# Fitting an antibody to a bacterial VOC domain-containing protein

We begin with an antibody Fv whose loops rest against strands, loops and a helix of its target, a bacterial VOC domain-containing protein. Every structure and binding outcome here comes from computation rather than experiment.

The target: MRMKLRNVLIVVKDIEKSKQFYHDLFGLDMVLDNDGNMILTEGLVLQEEKIWREFLQKEIIPENHSCELYFEERDIEAFVQKLERLYPSVKYVNRLMTHSWGQKVIRFYDLDGNLIEVGTPM

The starting design: VH: QITLKESGPTLVKPTQTLTLTCTFSGFSLNTPLIRVSWIRQPPGKALEWLASINKRDKERNNPSLKSRLTVTKDTSKNQVVLTMTNMDPVDTATYYCAREKRGLTSPFFTDIWGQGTLVTVSS VL: DIQMTQSPSSLSTSVGDRVTITCRASQDIYGNLAWYQQKPGKAPKLLIYAASTLESGVASRFSGSGSGTDFTFTISSLQPEDVATYFCQQYYTNYHTFGQGTKLEIK

Backbone model:
Amino acid sequence: MRMKLRNVLIVVKDIEKSKQFYHDLFGLDMVLDNDGNMILTEGLVLQEEKIWREFLQKEIIPENHSCELYFEERDIEAFVQKLERLYPSVKYVNRLMTHSWGQKVIRFYDLDGNLIEVGTPM
Amino acid sequence: QITLKESGPTLVKPTQTLTLTCTFSGFSLNTPLIRVSWIRQPPGKALEWLASINKRDKERNNPSLKSRLTVTKDTSKNQVVLTMTNMDPVDTATYYCAREKRGLTSPFFTDIWGQGTLVTVSS
Amino acid sequence: DIQMTQSPSSLSTSVGDRVTITCRASQDIYGNLAWYQQKPGKAPKLLIYAASTLESGVASRFSGSGSGTDFTFTISSLQPEDVATYFCQQYYTNYHTFGQGTKLEIK
């Protein structure tokens, strides 16, 4: 029997602001609010940093580039306009670019330094 | 030892407001991993979860009863209070106070129950 | 709203017998299921959480299994003190729901 990837957890400082961020940009909605741990649609989990730091007893390292969240967007130019309108202070890894094979991609951080990539369908 | 005890009236007339107090000992609402909840059981029927509250006064309420329920707390007295308006004979039930806990990445489940108090709604 | 269908509604069996009670959720709750025991005139007592994890101090004859929508509670060898009503509870959503209960009696 095959294991199922149930959730991907990211650490955030302000869970309500991050809920709004992922809703605004990606249309994710709250499934369950667990008092400092929040399950969104698509299996994304927001975990309050204070609780997580206390549990792990480890440093939380923003912008570490050990993983990324990837989202697919057909109209990536409209997405970039929305991103810049709603979150003008967002920090980019790369602005919108086109790969030699034709795929358009943009890379930036969420509110807490978690890496996001948005790309056109392949 | 962890205990929860329900107190309040055992007889309420239709349309009146029920107020029940849960007094608990052996723990406090001092962490986001704990909630205090209310659950009822009408005679011969299934248990029905009503509401819960956490240390930051964040309520969760059964949506079918949301307009009738309020949960408040007094942390200094280790008390949680359920208020339920417009009581009706169908609300006759045993009312339980309970503790809920969660793990770091899991949802809340009920781990400790009070003894319950029977509330009868009749004229 | 997640409906929990528990079966059987009552069960009468002999000391030493294996007892099996089932719970079905109307949608995927993954492993977010608890089992409770309520003896007459007493408060409910948690036996099992996370579908299969035994609460501290609970006798090893009790066990749980399942995931997704289908869950099973087992008493490996029924004892006289196990006469009670048993409930399942889903806690995947903010609004927990319970099974109707199974009344367990000894012949």

HC and LC mark the antibody's heavy and light chains, and numbering runs sequentially along each chain.

HC R35, K58 and R60 form salt bridges around target D33 and D35, while HC R56 pairs with target E48. From CDR-H3, HC R102 hydrogen-bonds to the target backbone, and HC L104 and T105 lean on target W52. The light chain meets target R6, V31 and L32. We compare each variant with the parent, meaning the best design so far.

## HC K101D and L104F

With HC K101D and L104F, the variant is expected to be a weaker binder. In the parent, HC K101 has no stable target partner, while HC L104 lies against target W52 and F55. The variant cannot be placed reliably, so contacts cannot tell us whether the charge reversal or the larger ring is responsible. We keep the parent.

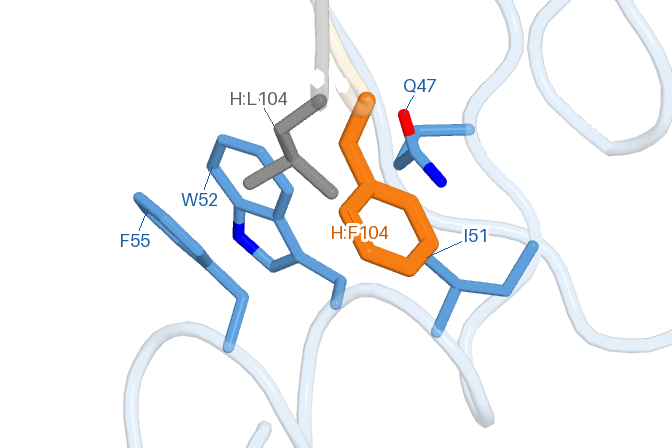
HC L104F overlaid on the parent's pose near target W52 and F55, with the old side chain gray, the new one orange and target residues blue. The close-ups each come from a single predicted structure, whose polar contacts are dashed; a bond that most other predictions lack is treated as absent in the text.

## HC K58N and R102N

The modelled interaction gets weaker with HC K58N and R102N. The lysine pairs with target D33, and the arginine hydrogen-bonds to the backbone of target N34 and D35. Shorter, neutral asparagines may suit this acidic stretch less well, though we have no dependable pose to check. Neither substitution stays.

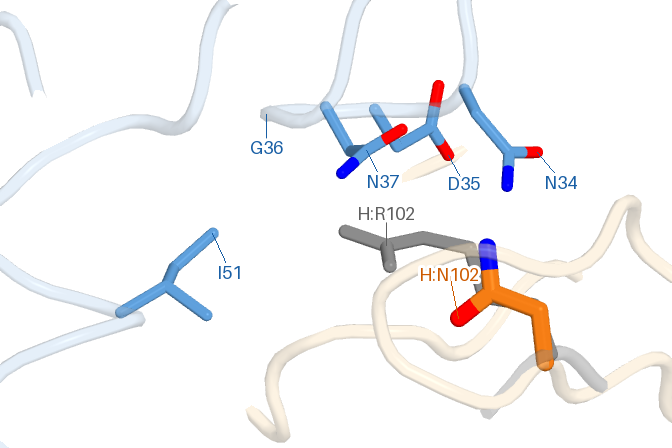
HC R102N beside target N34, D35 and N37.

## HC L104Y and P107H

HC L104Y with P107H is expected to give a weaker binder. The parent's leucine touches target W52 and F55, and its proline touches target L32. Both replacements bring polar groups to greasy surfaces, and losing proline may loosen CDR-H3, but the new pose is uncertain. The parent stands.

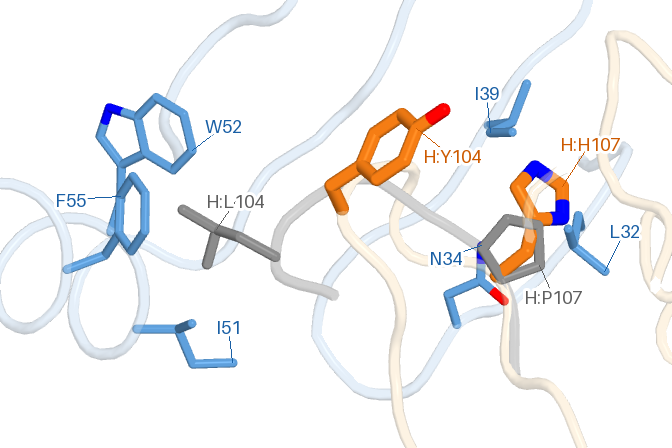
HC L104Y and P107H overlaid on the parent's pose, near target L32, W52 and F55.

## HC L104F and T105F

Combine HC L104F with T105F, and the modelled interaction gets much stronger. HC F104 keeps target W52 and F55, adds target Q47, and makes a backbone hydrogen bond to target N37. HC position 105 leaves target W52 for target N7, L9 and V45.

Nearby, HC S106 gains a backbone hydrogen bond to target N34, HC R102 reaches target N37, and HC R60 pairs with target D33. HC R35 and K58 lose their salt bridges, and LC Y30 leaves target R6. The rings plausibly cover the hydrophobic surface more fully, though we cannot credit either alone. Both enter the new parent.

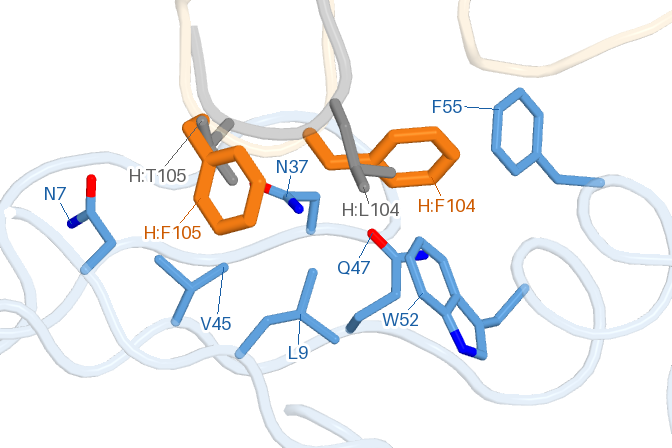
HC L104F and T105F among target L9, V45, W52 and F55, with the old binder overlaid on the new pose.

## HC P107L and LC Y92F

The variant carrying HC P107L and LC Y92F is expected to be a much weaker binder. In the parent, these positions rest on target L32 and V31, respectively. The proline's rigidity or the tyrosine's hydroxyl may matter, but without a trustworthy pose that remains a guess. We drop both.

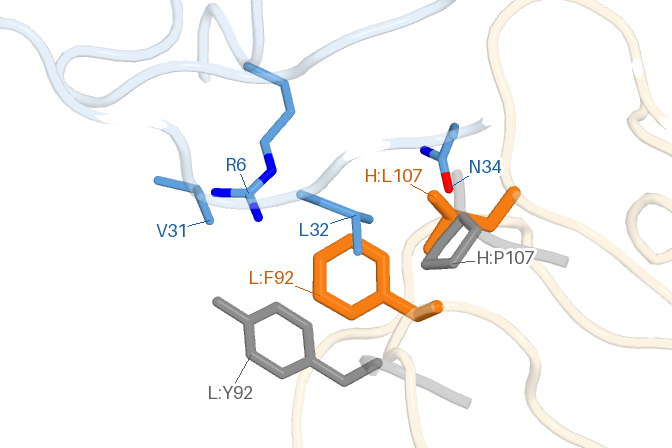
HC P107L and LC Y92F near target V31 and L32.

## HC L33Y and R60Y

With HC L33Y and R60Y, the modelled interaction gets much weaker. HC position 33 only grazes target I51 either way. HC Y60 hydrogen-bonds to target D33 but cannot reproduce arginine's salt bridges to target D33 and D35. The pose shifts: HC R35 picks up target D35, while HC P32 leaves target I51 and HC R102 loses part of its hold. Lost charge is a plausible cause, though not isolated. We stay with the parent.

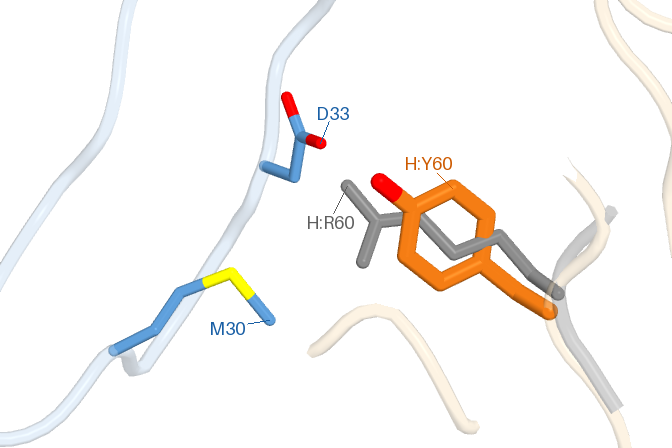
HC R60Y near target M30 and D33, with the old binder overlaid on the new pose.

## HC T31D and LC Y30D

HC T31D with LC Y30D is expected to make a stronger binder. LC Y30 has no lasting contact in the parent, whereas LC D30 forms a salt bridge with target R6. HC position 31 has no steady partner before or after. The new charge pair is the likelier explanation, but the substitutions arrive together, and both carry forward.

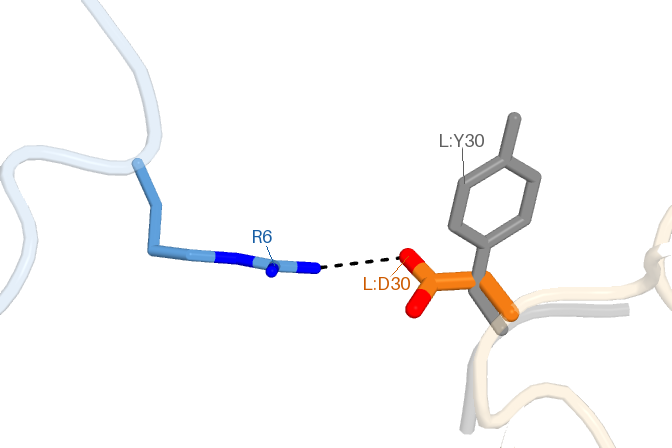
LC Y30D beside target R6.

## HC R35H

HC R35H alone makes the modelled interaction much weaker. The arginine merely brushes target D35, and histidine actually gains a hydrogen bond to it. However, HC R60 loses its salt bridges to target D33 and D35, along with its hydrogen bond to the target backbone. A local gain apparently costs a more valuable network next door, so arginine stays.

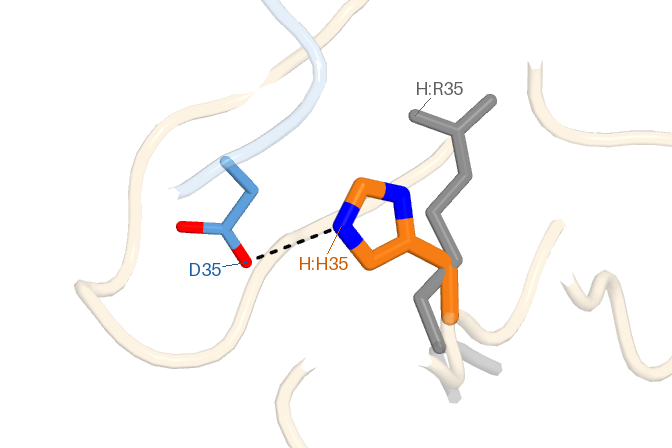
HC R35H beside target D35.

## HC P32K and F104K

Introduce HC P32K and F104K, and we expect a much weaker binder. In the parent, these residues cover I51, W52 and F55 on the target helix. No reliable pose emerges, but burying charged lysines against that hydrophobic face would probably be costly. Neither is kept.

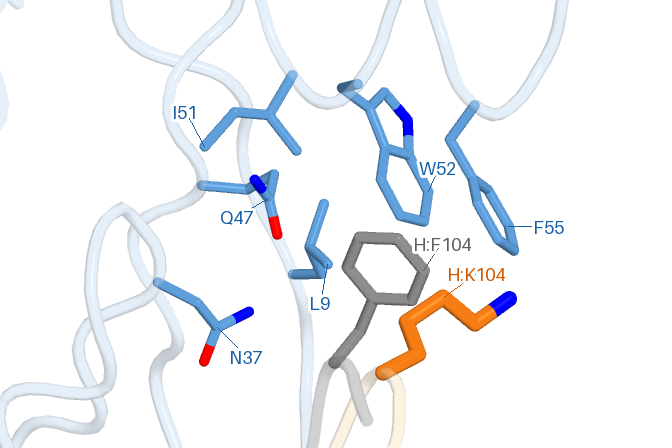
HC F104K near target Q47, I51, W52 and F55.

## HC S106K and P107K

The modelled interaction gets much weaker with HC S106K and P107K. The parent's serine makes a backbone hydrogen bond to target N34, and its proline sits against target L32. Long, charged side chains may crowd or reshape this part of CDR-H3, although the variant's placement is unresolved. The parent remains.

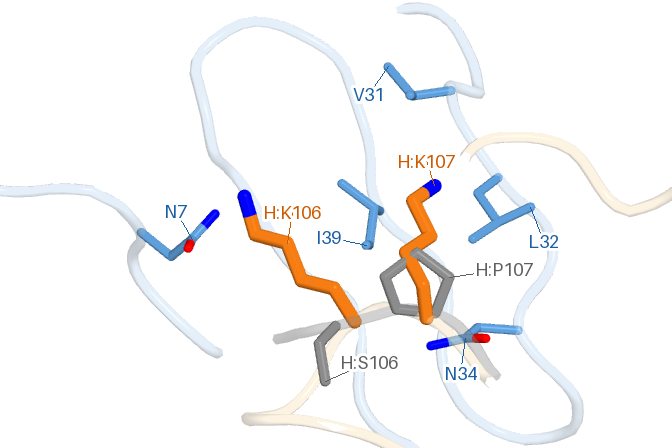
HC S106K and P107K overlaid on the parent's pose, near target L32 and N34.

## LC E55Q

LC E55Q leaves the modelled interaction about the same. Neither glutamate nor glutamine at this CDR-L2 position steadily engages the target, which probably explains why the charge matters so little. We retain glutamate.

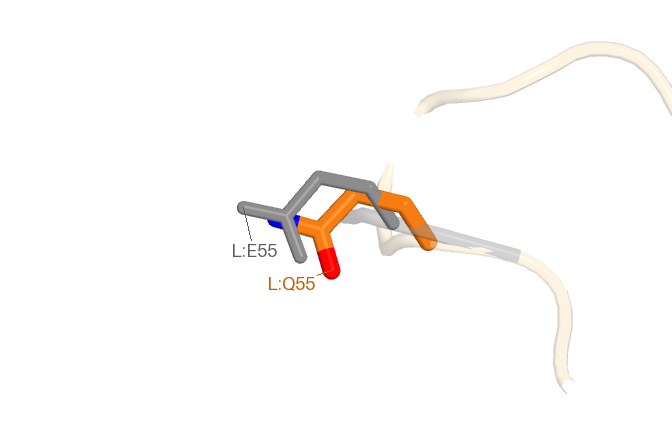
LC E55Q, with no target residue close enough to draw.

## HC R60S and F104V

With HC R60S and F104V, the design is expected to be a much weaker binder. Serine gives up the arginine's contacts with target D33 and D35. Valine retains target N37, W52 and F55 but loses target Q47. HC R102 and S106 also lose their hydrogen bonds to the target loop. Elsewhere, HC K55 pairs with target E54 and HC K58 touches target D35, apparently without compensating. The shorter side chains may both contribute, and we keep neither.

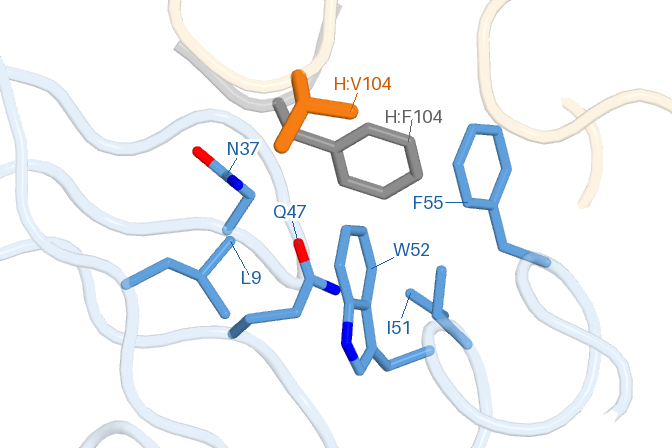
HC F104V near target N37, Q47, W52 and F55.

## HC K55F

The modelled interaction gets stronger with HC K55F. The parent's lysine in CDR-H2 has no settled contact, while phenylalanine lies against target D35. Even beside an acidic residue, added surface contact seems more useful than an unpaired positive charge. This variant becomes the parent.

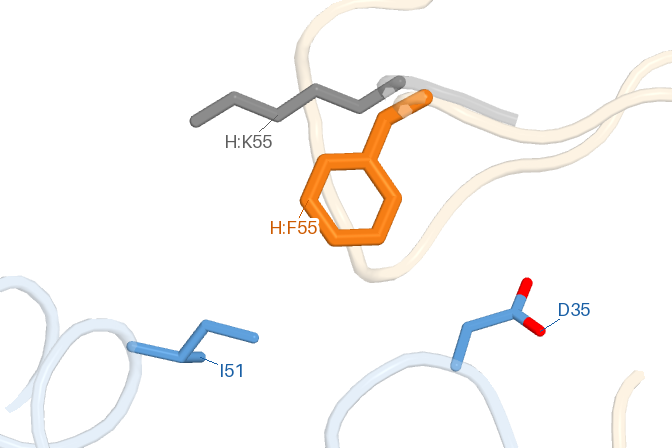
HC K55F near target D35 and I51.

## HC R56Y

HC R56Y is expected to yield a weaker binder. The salt bridge to target E48 becomes a hydrogen bond. The tyrosine also settles against target D35 and G36, while HC F55 loses its contact with target D35. We seem to sacrifice a charge pair just to trade one ring's contact for another's, so arginine stays.

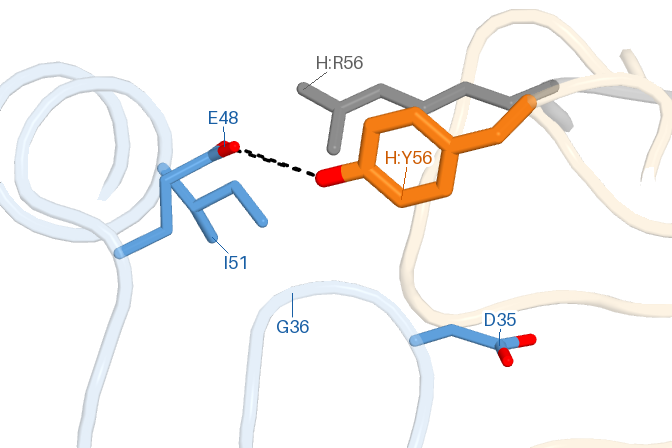
HC R56Y near target D35, G36 and E48.

## What this target wants

The best design carries HC T31D, K55F, L104F and T105F with LC Y30D, and is expected to be a much stronger binder than the start.

Its sequence: VH: QITLKESGPTLVKPTQTLTLTCTFSGFSLNDPLIRVSWIRQPPGKALEWLASINFRDKERNNPSLKSRLTVTKDTSKNQVVLTMTNMDPVDTATYYCAREKRGFFSPFFTDIWGQGTLVTVSS VL: DIQMTQSPSSLSTSVGDRVTITCRASQDIDGNLAWYQQKPGKAPKLLIYAASTLESGVASRFSGSGSGTDFTFTISSLQPEDVATYFCQQYYTNYHTFGQGTKLEIK

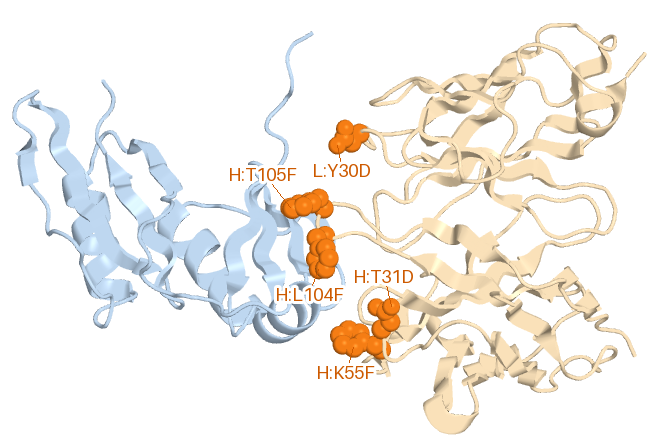
The whole final complex, with the target pale blue, the binder pale orange and side chains that differ from the start as orange spheres.

The predictions favor phenylalanines together at HC 104 and 105, one against target W52 and F55, the other against target L9 and V45. Around them, they favor keeping HC R102, S106 and P107 along the target stretch from L32 to N37, and HC P32 against target I51.

They also favor charges with specific partners: arginines at HC 35 and 60 for the patch formed by target D33 and D35, arginine at HC 56 for target E48, and aspartate at LC 30 for target R6, the last tested only alongside HC T31D. At HC 55, phenylalanine is preferred to lysine.

What they discourage, often on the evidence of paired substitutions, is putting lysine on the hydrophobic surfaces, replacing HC P107, or exchanging those interface arginines for neutral residues, even when the replacement offers a hydrogen bond of its own.